Contact by contact: a minibinder for a FlgD Ig-like domain-containing protein

The target is a FlgD Ig-like domain-containing protein from a Solirubrobacterales bacterium.

Target sequence: MRIKLVGFLAALATMLAGSTAWAAMQPAPASFTLSASGNVSQGVTVKPVLKKPRTLGLVIFKAPKHTEVGTVVLGAFSGHPLIHWNLKVHGKVLSSGSYVISLRVFAHAKPADIPAPPPRKLTISGHHVRVG

Starting minibinder: SQIERQLTAKINKLIRLTARVLGGEDGRIFRKAMREARKKPKSEEQQAELLGLLDDYEEELKAAQ

Every structure here is predicted, and every verdict on binding is computed from those structures rather than measured.

The first variant combines Q6→R, E44→V and L51→V, and predicted affinity falls sharply. In the starting binder, Q6 on helix 1 hydrogen-bonds to the backbone of target A76, while E44 and L51 on helix 3 rest against target V73, T55 and A76. The variant has no reliable placement. All three mutations alter contacts with the target's strands, so none can be singled out.

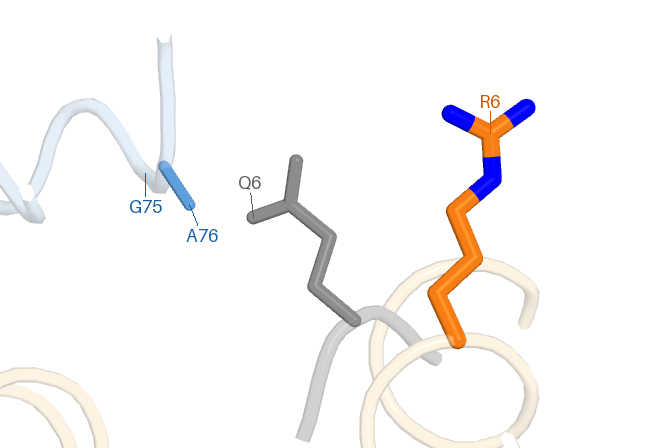
Q6→R overlaid on the earlier pose near target G75 and A76, with the old side chain gray, the new orange and the target blue. Each close-up shows one of several predicted models, with close polar atoms joined by dashes; the text follows the consensus of the predictions, so the two can differ.

L22→I, on helix 1, is predicted to improve binding and becomes the incumbent. Leucine touches only target R2, whereas isoleucine also reaches M1. Binder A64 gains contact with M1 as D26 loses it. Branching closer to the backbone may suit the target's N-terminus in this pose.

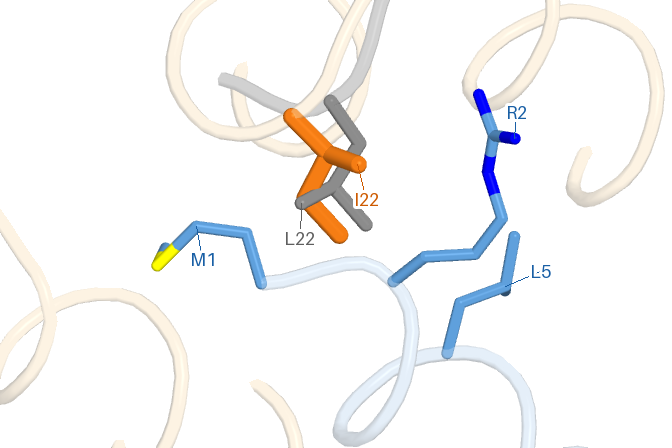
L22→I beside target M1, R2 and L5.

D55→L, on helix 3, scores far below the incumbent. The aspartate hydrogen-bonds to both the backbone and side chain of target T55, which leucine's side chain cannot do. No convincing complex emerges, suggesting that this version of the binder depends on those bonds.

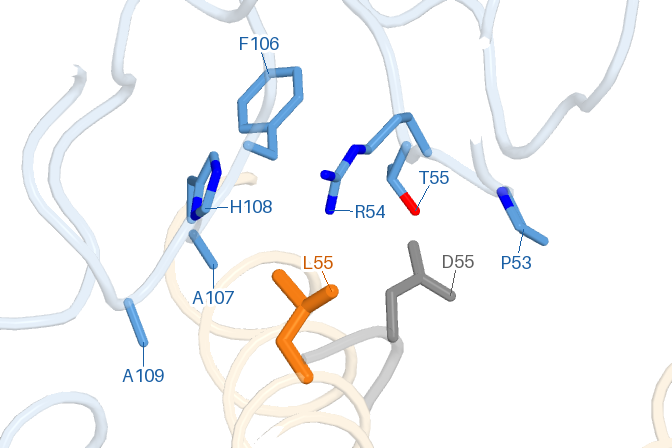
D55→L overlaid on the earlier pose near target P53, R54 and T55.

With Q46→F, predicted affinity decreases. The glutamine, on helix 3, has no consistent partner, while phenylalanine lies against target M15 and L16. Elsewhere, the salt bridge from binder E60 to target K4 disappears. That loss may outweigh the gain: added hydrophobic contact does not guarantee a better interface.

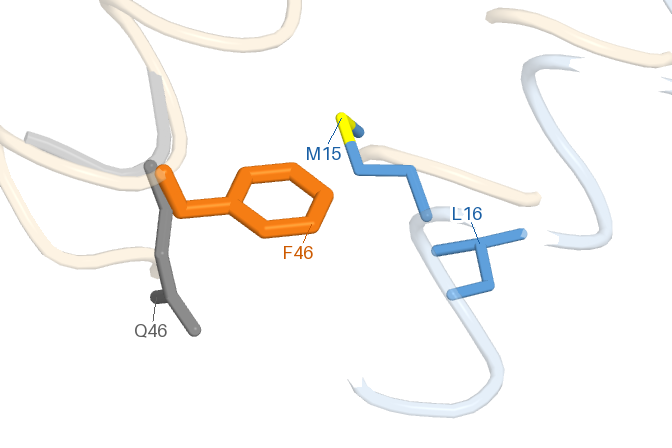
Q46→F beside target M15 and L16.

A variant with E49→Y, L50→M and E59→K underperforms badly in silico. Binder E49 and L50 both cover target M15, and E59 forms a salt bridge with target K52. The new arrangement is unresolved. Facing one lysine with another could be repulsive, but the changes around M15 may matter as much.

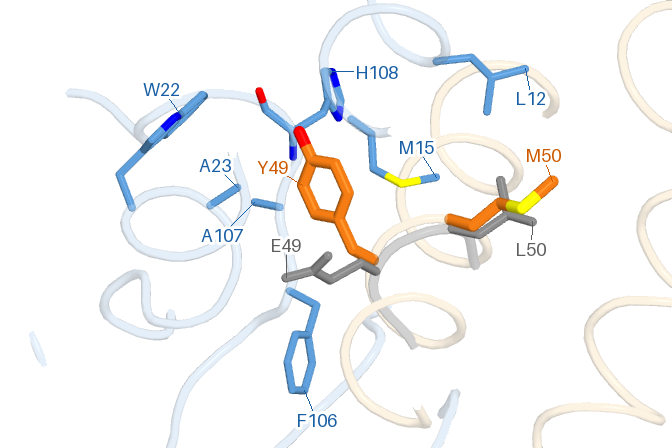
E49→Y and L50→M near target L12, M15 and W22.

A48→R is predicted to impair binding severely. This helix 3 alanine fits against target V73 and F106, and with arginine the model finds no dependable pose. A long, charged side chain probably cannot be accommodated where a methyl group meets two hydrophobic residues.

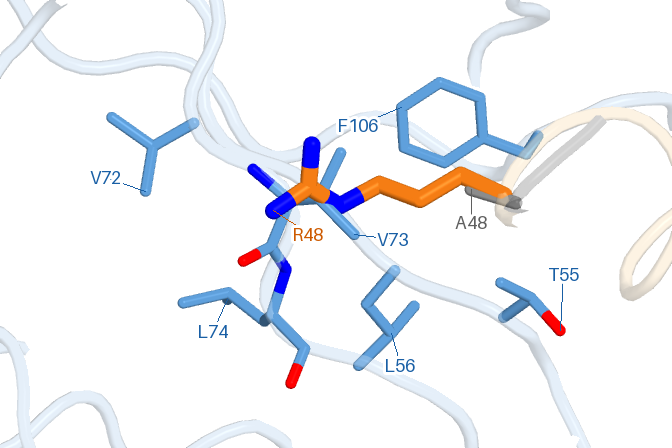
A48→R overlaid on the earlier pose near target V73 and F106.

A37→S comes out far behind in the prediction. The alanine, on helix 2, contacts target L12; the serine variant cannot be placed with confidence. A hydroxyl may be unwelcome beside leucine, although that hardly explains so large an effect.

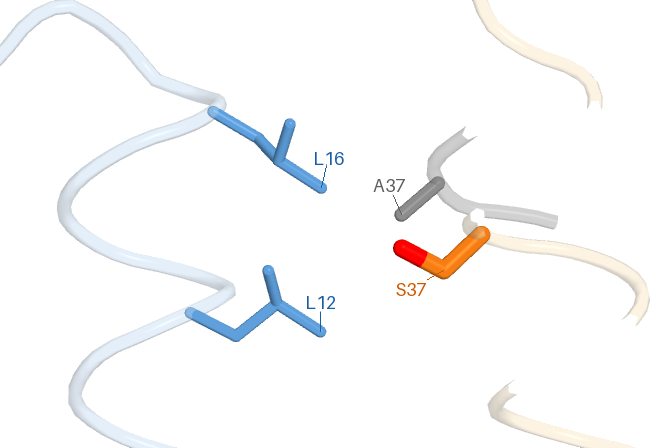
A37→S overlaid on the earlier pose near target L12 and L16.

Together, L53→K, L54→I and A64→D greatly decrease predicted affinity. Binder L53 nestles among target A11, M15 and A107, L54 meets target F8, and A64 meets target M1. No trustworthy pose remains. Introducing two charges at nonpolar contacts is a plausible cause, though the reshaped residue 54 could contribute.

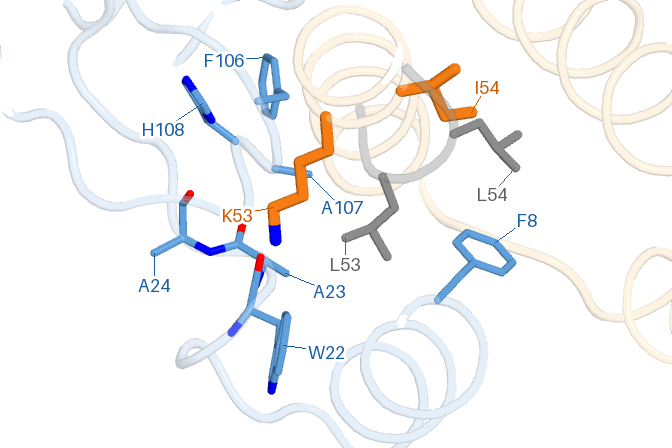
L53→K and L54→I overlaid on the earlier pose near target F8, W22 and A107.

The combination of Q2→K, L50→Y and D55→R also scores far below the incumbent. Binder Q2 only grazes target F77, but L50 covers target M15 and D55 bonds to target T55. With the complex left uncertain, extra bulk at either helix 3 position is a suspect, as is the charge reversal.

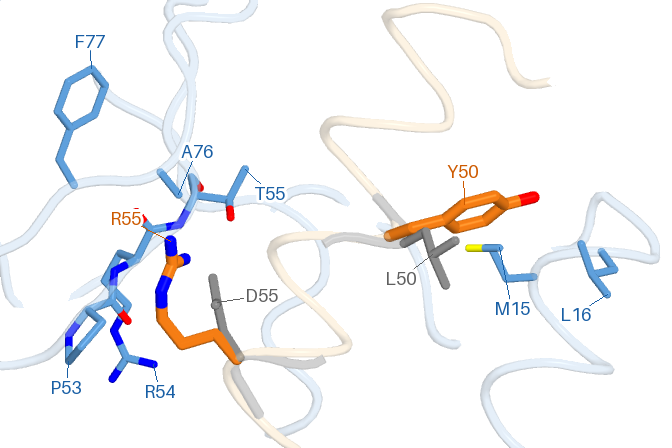
L50→Y and D55→R overlaid on the earlier pose near target M15, R54 and T55.

I22→L, Q47→M and G52→T jointly outperform the incumbent in silico, and all three are carried forward. The restored L22 has no steady target contact here, nor does residue 47 in either form. On helix 3, G52 merely brushes target T55, F106 and A107, whereas threonine rests on target A23. Binder L53 gains target F8, L12 and W22, while A48 loses target V73 and L51 loses target T55 and A76. Helix 3 seems to settle differently, perhaps because threonine fills space that glycine leaves empty, but no mutation is isolated.

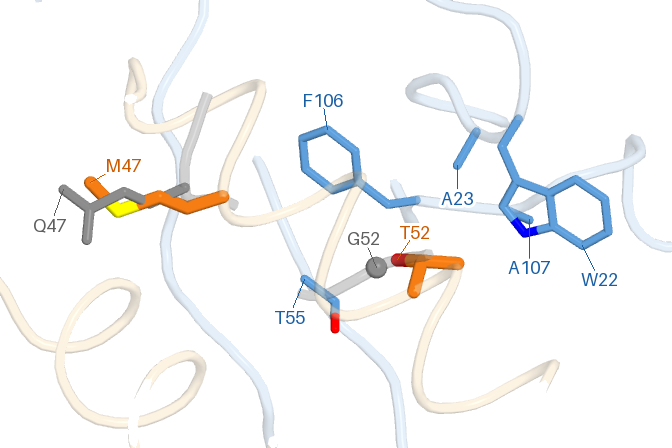
G52→T and Q47→M with target W22, A23, T55, F106 and A107.

On this new incumbent, A37→S decreases predicted affinity. Alanine now touches target L12 and L16, and serine keeps only L16. Binder K40 gains a hydrogen bond to the backbone of target L16, apparently too little to compensate. The penalty is milder than before, so the surrounding sequence seems to matter.

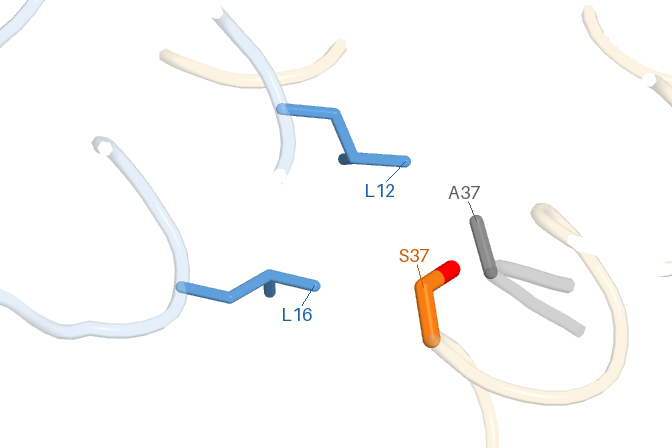
A37→S beside target L12 and L16.

V21→I, A37→S and Q46→F together come out far behind in the prediction. Of the original residues, only A37 consistently touches the target, at L12 and L16, and the variant yields no credible pose. Two of these mutations have already scored lower alone; their costs may compound, while the role of I21 is unknown.

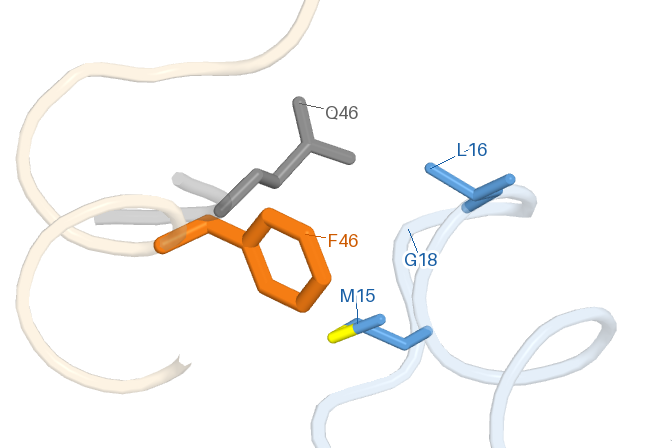
Q46→F overlaid on the earlier pose near target M15, L16 and G18.

A variant carrying I3→V, Q46→F and Y57→F is predicted to bind far more weakly. Binder I3 contacts target V73, Y57 lies along target L5 and F8, and Q46 has no regular partner. The new contacts cannot be established. Removing a methylene and a hydroxyl looks conservative, but the accompanying F46 prevents judging either change alone.

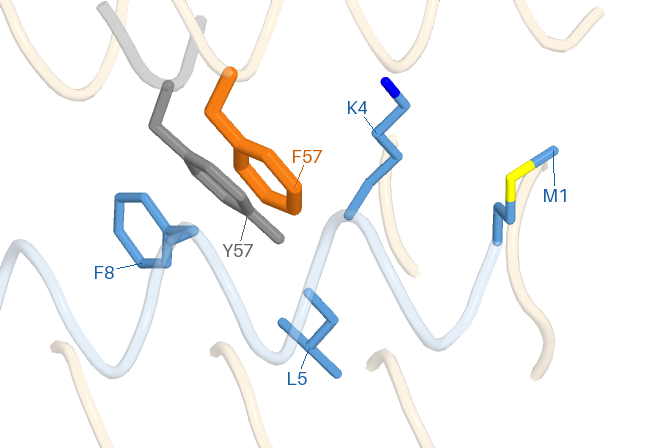
Y57→F beside target M1, K4, L5 and F8.

Predicted affinity drops steeply with M34→G. This helix 2 methionine spans target F8 and L12, and without it no well-defined complex forms in the model. Glycine removes the hydrophobic side chain and tends to destabilize helices, so both packing and fold may suffer.

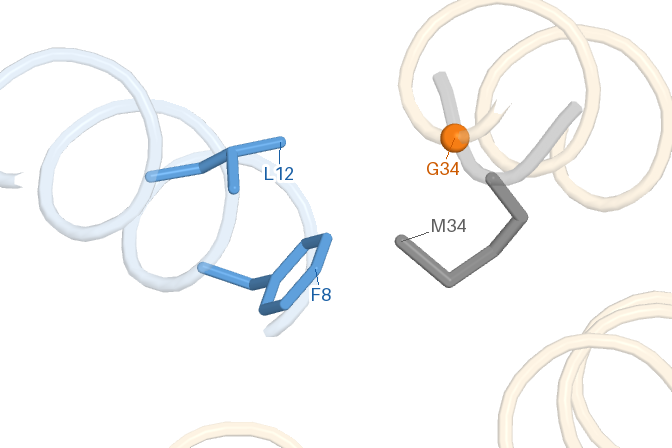
M34→G beside target F8 and L12.

F30→Y, A48→Y and D56→W underperform the incumbent by a wide margin in silico. Binder F30 sits against target L5 and F8, A48 against target F106, and D56 hydrogen-bonds to target W22. The variant's position is indeterminate. Every replacement is larger, so crowding is plausible, consistent with the earlier arginine at 48.

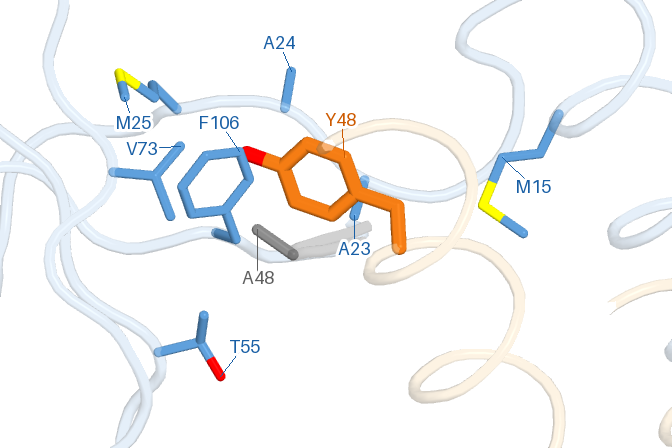
A48→Y overlaid on the earlier pose near target A23, V73 and F106.

A37→S, E45→Q and D55→L together increase predicted affinity and give a new incumbent. Residue 37 now only skims target L12 and L16. On helix 3, E45 hydrogen-bonds to target T71 and touches V73, whereas Q45 bonds to the backbone of target A23. D55 scarcely reaches target T55 in the preceding design, and L55 instead lies against target P53 and R54. Binder Q6 gains target G75, L51 regains target A76 and T52 trades target A23 for W22, while I3 loses target V73.

Two of these mutations lost when tried alone. Leucine may now be acceptable at 55 because the aspartate's bonds to target T55 have already gone, and glutamine's amide can donate a hydrogen bond that glutamate cannot. The credit nevertheless belongs to the combination.

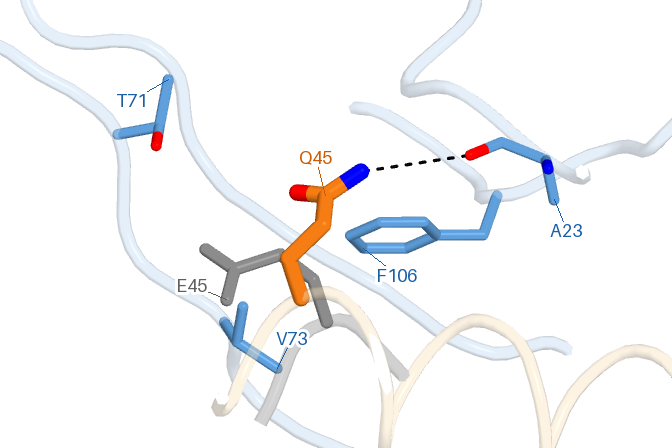
E45→Q with target A23, T71, V73 and F106.

With Q6→K, T52→Y and L54→V, the binder scores far below the incumbent. Q6 bonds to the backbone of target A76, T52 fits against target W22 and F106 while hydrogen-bonding to target T55, and L54 contacts target F8. The model offers no secure pose. Tyrosine may overfill threonine's site, though the other two mutations also disturb established contacts.

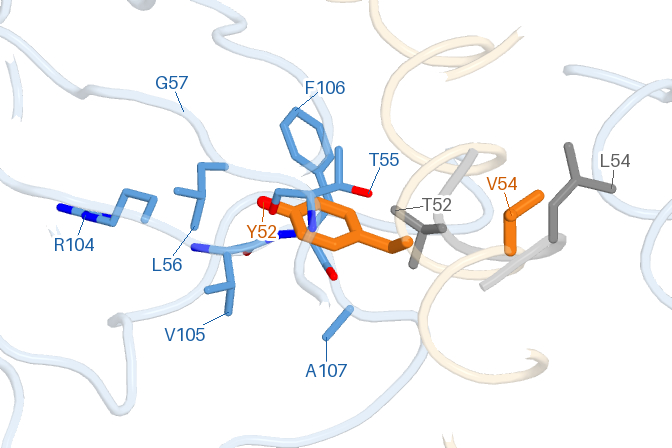
T52→Y and L54→V overlaid on the earlier pose near target T55, F106 and A107.

The best design overall is therefore the starting binder with A37→S, E45→Q, Q47→M, G52→T and D55→L. It has a confidently modelled interface and far higher predicted affinity than the start.

Final minibinder: SQIERQLTAKINKLIRLTARVLGGEDGRIFRKAMRESRKKPKSEQQMAELLTLLLDYEEELKAAQ

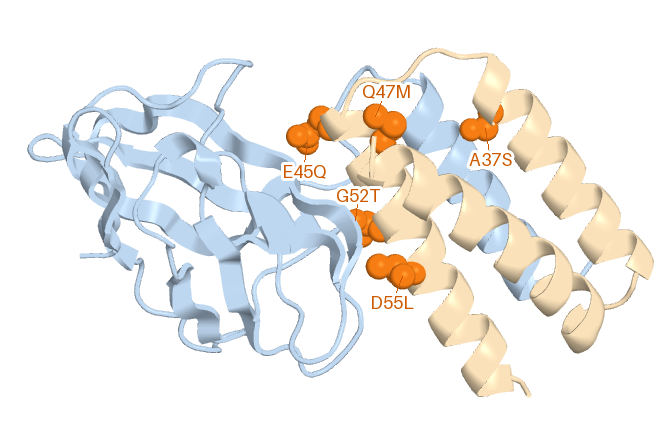
The final complex, with the target pale blue, the binder pale orange and the changed side chains as orange spheres.

The predictions favor hydrophobic coverage of the target's N-terminal helix. Binder I29, F30, M34, L50, L53, L54 and Y57 supply it, covering target L5, F8, A11, L12 and M15. Among these, only M34 is tested alone, and its side chain appears important. Near target F106 and W22, the favored residues are compact: alanine at 48 and threonine at 52.

Polar contacts border this core in the preferred model. Binder Q6, D26 and Q45 hydrogen-bond to the backbone of target A76, R2 and A23, respectively, and binder E59 pairs with target K52. Serine at 37 and leucine at 55 are favored only in combination, alongside Q45 in a binder that already carries T52.

The predictions argue against bulk at 48, glycine at 34 and phenylalanine at 46. Less directly, they discourage charge at 53, a large aromatic at 52, and positive residues at 6 or 59.